# Shaping a nanobody against archaeal ribosomal protein uL29

The target, archaeal large ribosomal subunit protein uL29: MAKSTAELRGLSVPELEGRLVEIKSDLARERALIASGTRAEKPSKIRGMRRMVARILTIISNKKAGVKVLK

The starting nanobody: DVQLVESGGGLVQPGGSLRLSCAASGRTSSRNTMGWFRQAPGKEREFVVAIDRYGRTNDAVSLEGRFTISRDNAKNTVYLQINSLRPEDTAVYYCASIELFFGPYFTNPDDWDYWGQGTLVTVSS

A model of the two together, with the target as the first chain:
């Protein structure tokens, strides 16, 4: 998902933190629906959501550390 | 409990344009991402374009921006505008919904939660 990474890097840290809360909420909701039997498990969807969380965290960390000095 | 109904398919000439509609009924969360996939004869279903609740879109790079999605929340309807139609665009076009606000970046059909029955678009050669 290279396009999603580029778009996420364009967001501010507060915006990214908001997105992180929402994707974590989506992940928790998906898992709850699977556990209750309401929805069939979709392992690739779960993996994709976890990768998105990790990606957002990395981008936040880089922005806070000042690693990305734009020239 | 979510139903998606596509309309607007038909026969069009190369270079033409077509607008598909997808009406949602039942419970639809404002968190849902809506999207379009297509399946040409003998091929697997492929991602075309999606729009999230913030209006952010993702489209397949190979389609060169010819496919534009828009959303009318008041009517619970999404639209697919297809421009500069080519014979290789001939396919059954499916509306789909995924219960994620980051859904536009989930391009694997197997990850999507709700599907329409499809509408056929035929581009004459």
């Amino acid at each position: 998902m290279a396009k999603s990474t580029a778009e996420l890097r364009g967001l501010s840290v507060p915006e990214l933190e908001g997105r992180l809360v929402e994707i974590k909420s989506d992940l928790a909701r998906e898992r709850a629906l699977i556990a209750s039997g309401t929805r069939a498990e979709k392992p690739s969807k779960i993996r994709g959501m976890r990768r998105m969380v990790a990606r957002i965290l990395t981008i936040i960390s880089n922005k806070k550390a000042g690693v990305k000095v734009l020239k | 409990d979510v139903q998606l109904v596509e309309s607007g398919g038909g026969l069009v000439q190369p270079g033409g344009s077509l607008r598909l509609s997808c009406a949602a009924s039942g419970r639809t969360s404002s968190r849902n991402t809506m999207g379009w996939f297509r399946q040409a004869p003998g091929k697997e279903r492929e991602f075309v374009v999606a729009i999230d609740r913030y209006g952010r879109t993702n489209d397949a790079v190979s389609l060169e921006g010819r496919f534009t999605i828009s959303r009318d929340n008041a009517k619970n309807t999404v639209y697919l505008q297809i421009n500069s139609l080519r014979p290789e665009d001939t396919a059954v076009y499916y509306c789909a919904s995924i219960e994620l606000f980051f859904g536009p970046y989930f391009t694997n059909p197997d990850d999507w939660d709700y599907w329409g029955q499809g509408t056929l678009v035929t581009v004459s050669s």

The site is mostly helical. Target I23, M49, M52 and I56 offer a hydrophobic surface, bordered by acidic E22 and D26 and basic R39, K42 and K45. The binder meets it mainly with CDR3, while CDR2 reaches toward target K3, R19 and E22. Residues are numbered sequentially along each chain, without an antibody scheme. All structures and binding effects here are computed, not measured.

## 1. F101H + F102Y + D110S

With F101H + F102Y + D110S in CDR3, the nanobody is predicted to bind more strongly than the starting design. H101 keeps the phenylalanine's contacts with target E22 and D26 and adds a side-chain hydrogen bond to D26. Y102 gives up target I56 but reaches L8 and hydrogen-bonds to E7, while position 110 stays peripheral. No single mutation can take the credit, and all three enter the current lead.

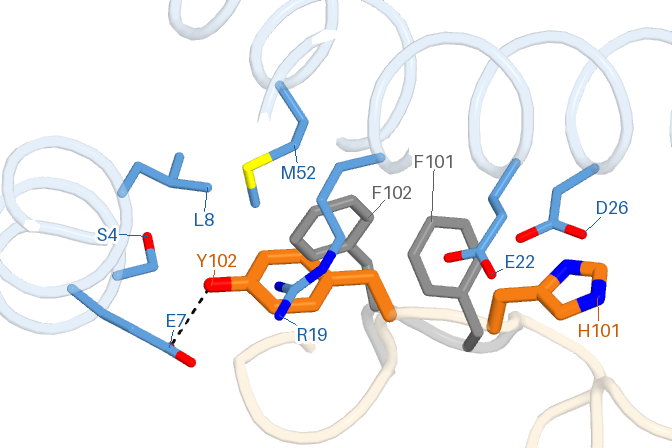
F102Y and F101H near target E7, R19, E22 and D26, with old side chains gray, new ones orange and target residues blue. Here and below, any dashes link polar atoms that lie close in one sampled model; some don't hold up in repeat predictions, and the text doesn't count them.

## 2. T33S + Y54K + R56S

With T33S + Y54K + R56S, affinity is expected to increase. In CDR2, K54 turns a hydrogen bond to target E22 into a salt bridge. S56 sacrifices a salt bridge to target E7 but removes a positive charge beside target R19. Position 33, in CDR1, makes no lasting contact, so better charge matching is a plausible explanation. This becomes the current lead.

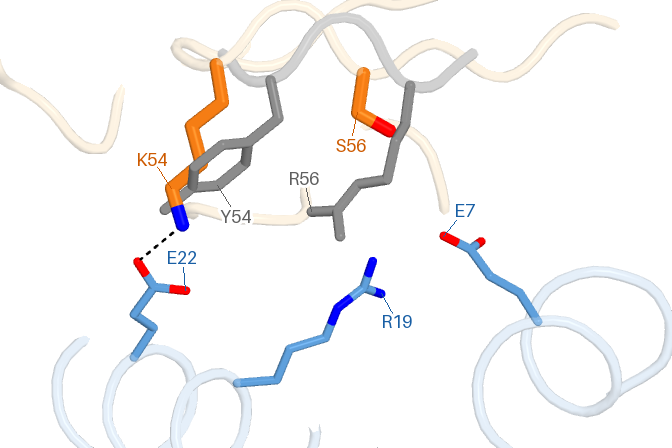
R56S and Y54K with target E7, R19 and E22.

## 3. S110Y

Predicted affinity after S110Y stands roughly level with that of the current lead. Either side chain only grazes target K42, and hydrogen bonds gained by binder N108 and W112 bring no clear benefit. Serine stays.

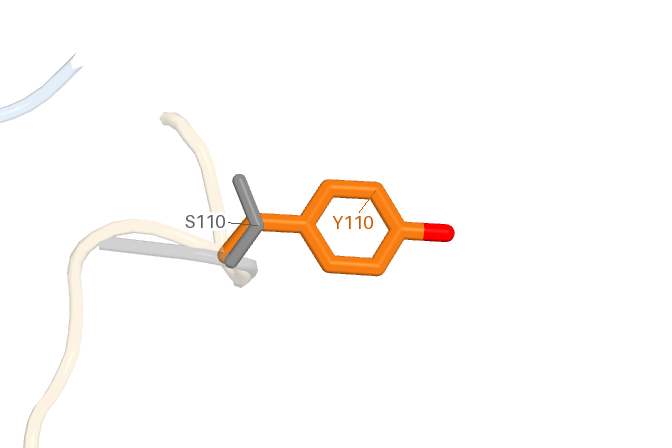
S110Y, with no target residue close enough to draw.

## 4. L100N + F106L + S110R

In the L100N + F106L + S110R variant, the modelled interaction is strongly disfavoured. L100 lies against target D26, K45 and M49, whereas asparagine keeps only D26. F106 covers target K45, G48 and M49, whereas leucine finds no stable contact. Position 110 remains marginal, so lost nonpolar packing around M49 is the likely cost.

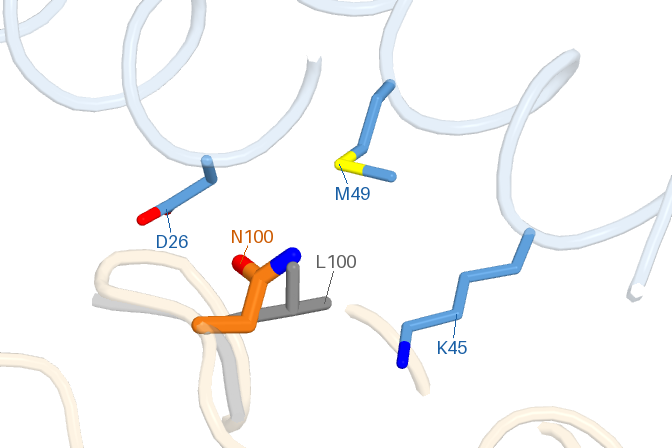
L100N with target D26, K45 and M49.

## 5. D59I + L100W + F106L

The D59I + L100W + F106L form is predicted to perform far worse than the current lead. It cannot be placed reliably on the target, so its contacts are unknown. The mutations remove the CDR2 carboxylate paired with target K3 and resize both side chains that rest on target M49.

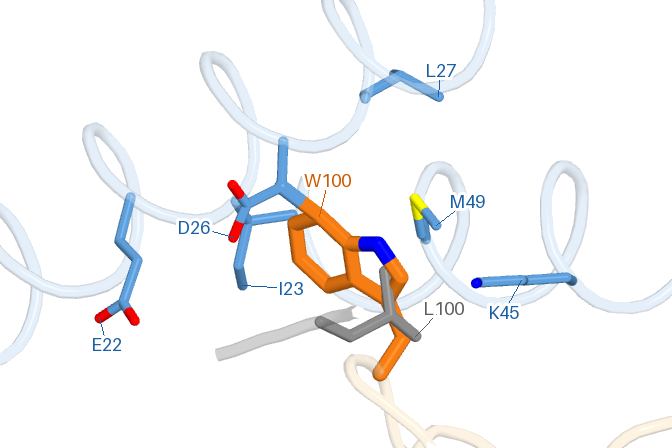
L100W with target I23, D26, K45 and M49.

## 6. F106N

F106N makes computed binding much weaker, leaving no dependable binding geometry. This mutation isolates position 106, whose ring sits over target K45, G48 and M49. A helical glycine leaves a shallow hollow that an aromatic ring can cover, and a small polar amide probably cannot substitute.

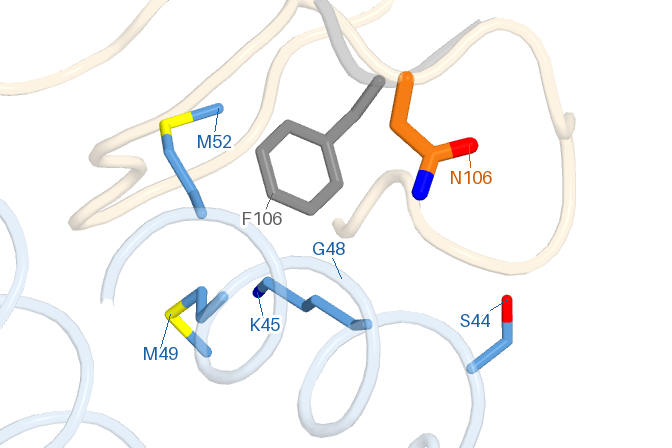
F106N laid onto the earlier design's pose, with target K45, G48 and M49.

## 7. I98V + Y102P + Y105N

The nanobody carrying I98V + Y102P + Y105N is predicted to bind far more weakly, and its placement is uncertain. In the current lead, I98 touches target K45, Y102 lies against R19, E22 and I23, and Y105 meets S4 and E7. Losing both rings could strip much of that surface, and proline may also distort CDR3.

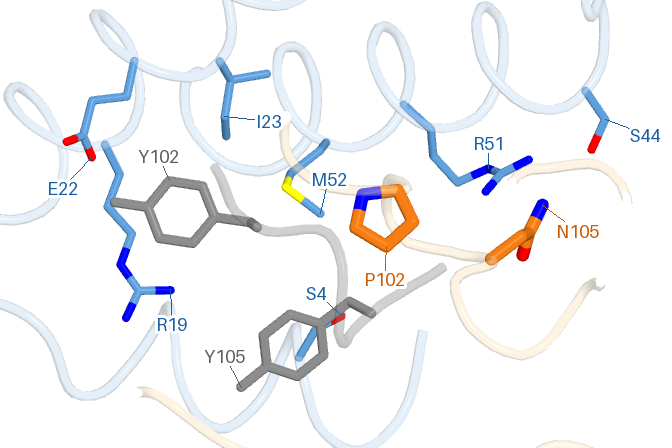
Y102P and Y105N laid onto the earlier design's pose, with target S4, R19, E22 and I23.

## 8. R31S

With R31S, predicted affinity stays about the same. In CDR1, R31 forms a salt bridge to target D26 and a hydrogen bond to S25, but crowds the like-charged R29. Serine hydrogen-bonds to R29 instead. Lost attraction and relieved repulsion may cancel, and the current lead keeps arginine.

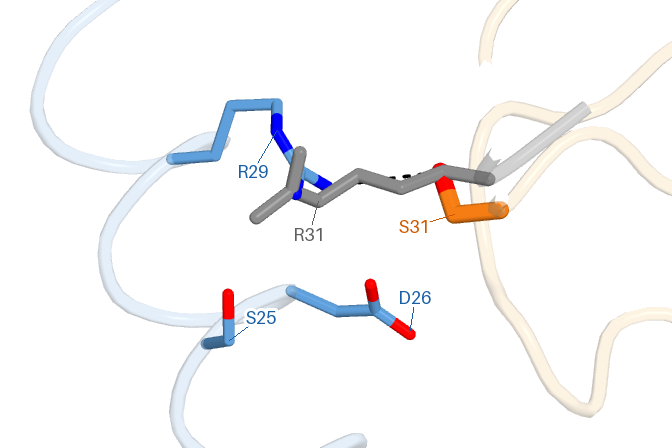
R31S with target S25, D26 and R29.

## 9. N58T + D59I + F106L

Computed affinity after N58T + D59I + F106L falls far below that of the current lead, and no trustworthy complex emerges. Binder N58 and D59 normally hold target K3 through a hydrogen bond and a salt bridge. Given variant 6, losing the F106 ring may be enough, though the CDR2 mutations could contribute.

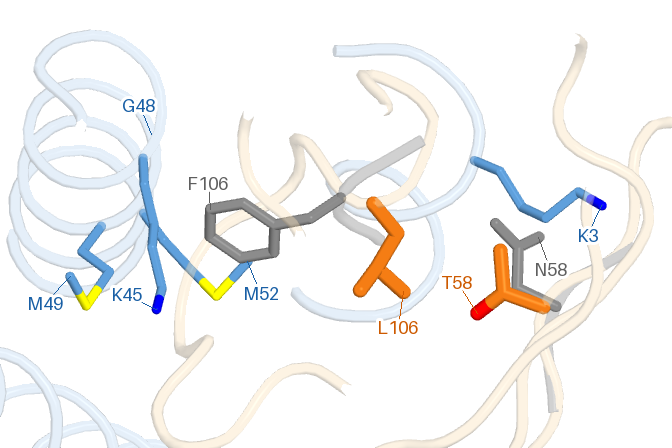
F106L and N58T laid onto the earlier design's pose, with target K3, K45, G48 and M49.

## 10. L100F + H101L + D111Y

Under L100F + H101L + D111Y, binding is predicted to be heavily disfavoured. F100 leaves target K45 for R29 and E30, L101 loses its hold on E22 and D26, and Y111 drops the hydrogen bonds to S44 and the K45 backbone. The binder shifts, and its R31 and D59 lose their salt bridges. New contacts with target D26 apparently do not compensate.

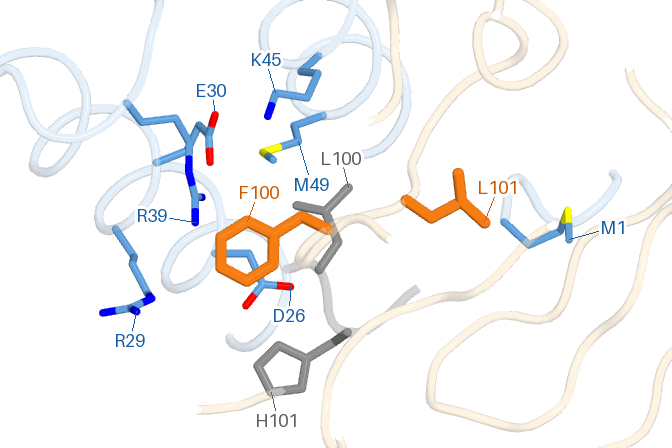
L100F and H101L with target M1, D26, R29, E30 and M49.

## 11. W112Q

Against the target, the W112Q form is expected to perform far worse than the current lead. Both side chains merely brush target K42, so local contacts do not explain this. Binder D59 also loses its salt bridge to target K3. Tryptophan may support the shape of CDR3, but that is conjecture.

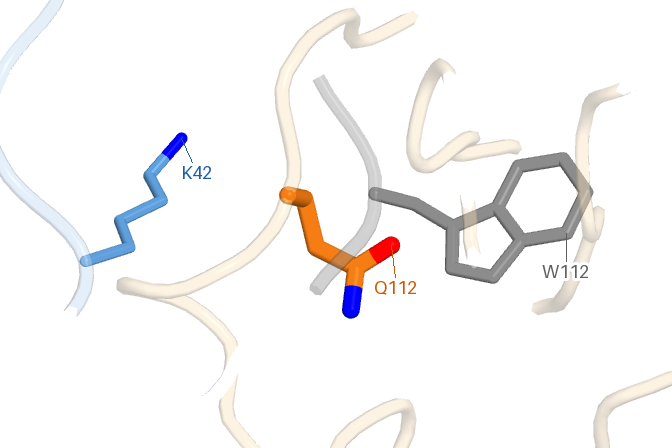
W112Q with target K42.

## 12. Y102F

Y102F makes predicted binding stronger. Removing the hydroxyl costs a hydrogen bond to target E22, but the ring keeps R19 and I23 and now reaches M52 and I56. This hydrophobic patch seems to prefer a wholly nonpolar ring. Elsewhere, binder T57 and P104 engage target K3 as D59 releases it, and Y105 leaves target S4 and E7. This return to the starting residue becomes the current lead.

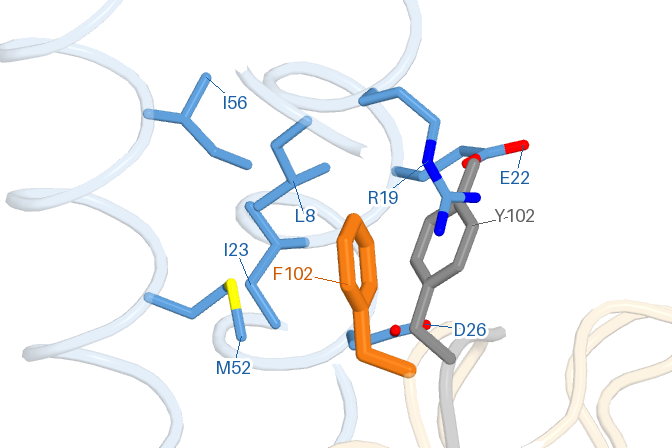
Y102F with target R19, E22, I23, M52 and I56.

## 13. F102T + Y105A + S110K

The F102T + Y105A + S110K nanobody is modelled to bind more weakly than the current lead. T102 only skims target I23 and D26, and A105 keeps target K3 but loses L8 and M52. K110 remains at the margin. The smaller side chains probably leave the hydrophobic patch poorly covered.

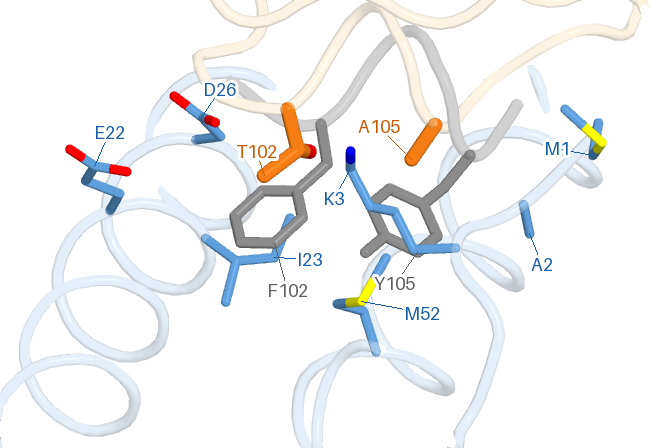
F102T and Y105A with target K3, I23, D26 and M52.

## 14. L100F + P104G + Y105R

With L100F + P104G + Y105R, affinity is expected to drop sharply, and no reliable pose is found. The mutations enlarge the residue beside target M49, loosen the loop near target K3, and put a charge where Y105 touches target K3, L8 and M52. Any of these could be responsible.

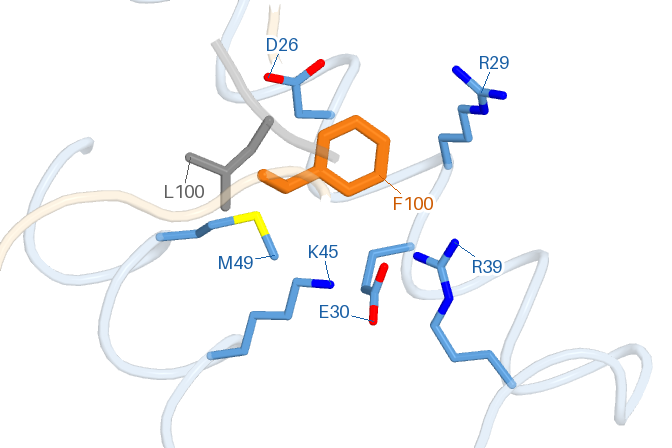
L100F with target D26, R29, K45 and M49.

## 15. N58M + L100G + F102Y

Predicted affinity after N58M + L100G + F102Y stands far below that of the current lead, with the binding geometry unresolved. Glycine removes the side chain lying against target D26, K45 and M49, and tyrosine undoes variant 12. The effect of M58, which replaces a residue touching target K3, cannot be separated from theirs.

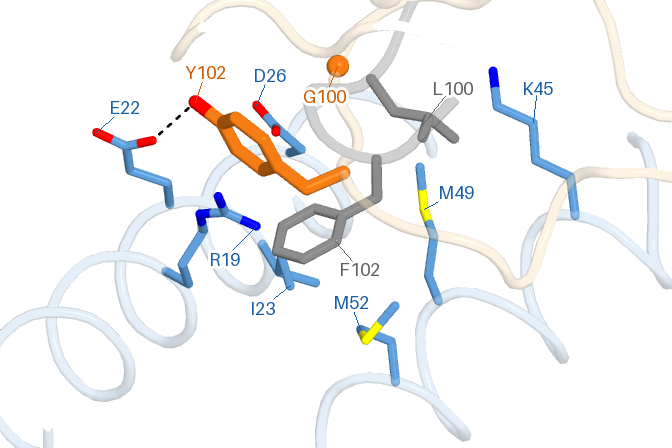
F102Y and L100G with target I23, D26, K45, M49 and M52.

## 16. H101F + P104I + S110D

In the H101F + P104I + S110D variant, the computed interaction is strongly disfavoured. F101 preserves the packing but cannot make histidine's side-chain hydrogen bond to target D26. I104 loses target K3 along with proline's backbone restraint, while D110 hardly reaches target K42. The first two mutations look the likelier causes.

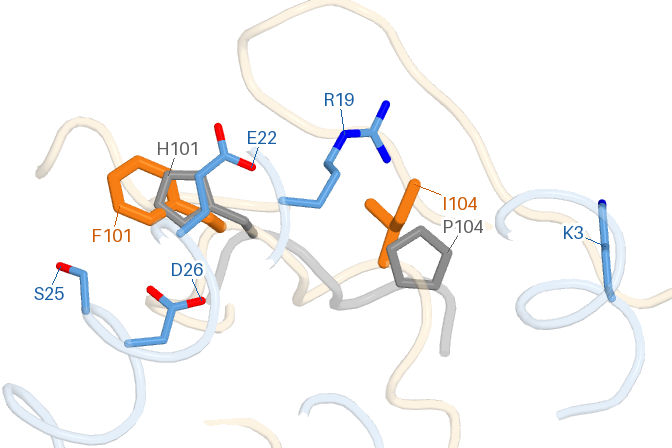
H101F and P104I with target K3, E22 and D26.

## 17. P104G + W112V + D113N

The P104G + W112V + D113N form is predicted to fare far worse than the current lead. Neutral N113 loses the salt bridges to target R39, K42 and K45, a cluster well suited to a carboxylate. G104 lets go of target K3, and V112 loses a backbone hydrogen bond to K42. Since replacing W112 alone is costly in variant 11, charge need not be the whole explanation.

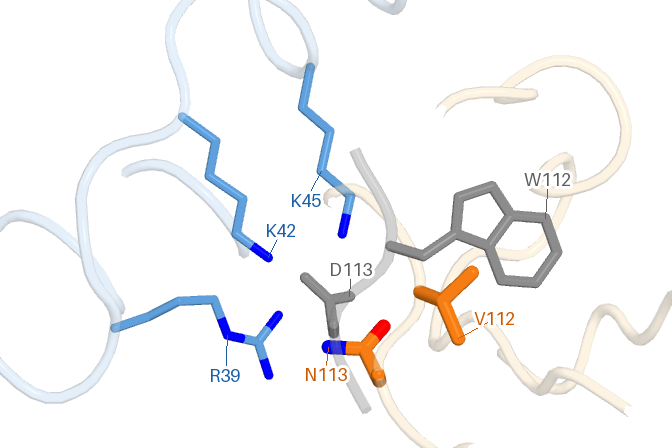
D113N and W112V with target R39, K42 and K45.

## 18. D59E + H101Y + D111S

D59E + H101Y + D111S makes modelled binding much weaker. Position 59 has no persistent contact before or after. Y101 lacks the side-chain hydrogen bond to target D26. S111 still bonds to target S44 but loses the bond to the K45 backbone, and binder D113 parts from target K42. These polar losses may add up.

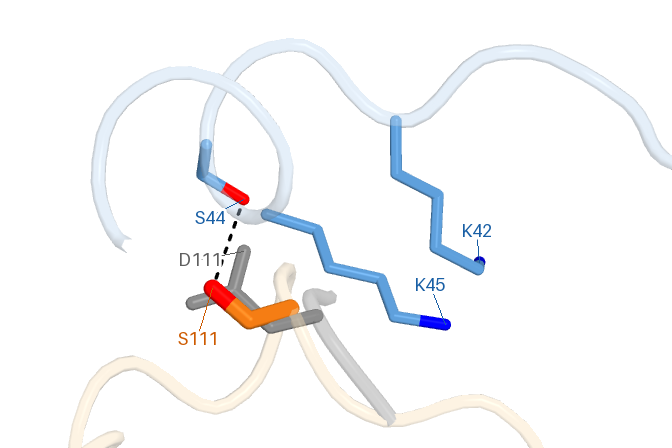
D111S with target K42, S44 and K45.

## The best design and what the target wants

Variant 12 is the best overall and is predicted to bind far better than the start. It carries T33S + Y54K + R56S + F101H + D110S.

Its sequence: DVQLVESGGGLVQPGGSLRLSCAASGRTSSRNSMGWFRQAPGKEREFVVAIDRKGSTNDAVSLEGRFTISRDNAKNTVYLQINSLRPEDTAVYYCASIELHFGPYFTNPSDWDYWGQGTLVTVSS

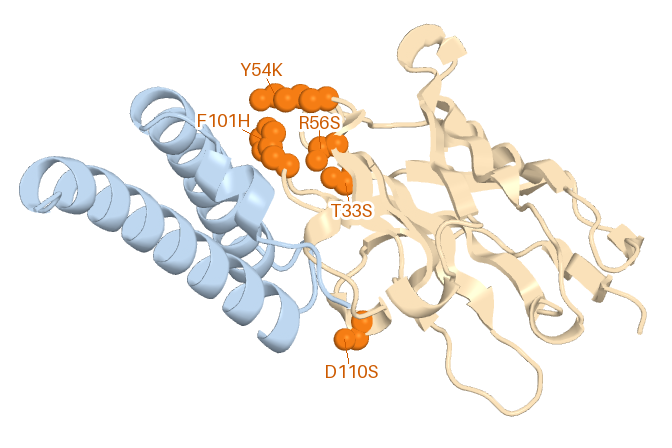
The whole final complex, with the target pale blue, the binder pale orange and side chains that differ from the start as orange spheres.

The predictions favour a hydrophobic CDR3 core, with F102 on target I23, M52 and I56, and F106 over G48 and M49. Single mutations support both phenylalanines, and also W112 despite its slight contact. Evidence for keeping binder L100, P104 and Y105 comes only from combined mutations.

Around that core, again from combined mutations, the predictions favour polar complementarity: histidine at 101 for target D26, lysine at 54 for E22, a small neutral residue at 56, aspartate at 111 for S44 and K45, and aspartate at 113 for the basic cluster. Binder positions 31 and 110 tolerate the single mutations tried. The changes to avoid appear to be shrinking the core aromatics or making them polar, resizing L100, replacing W112 and neutralising D111 or D113.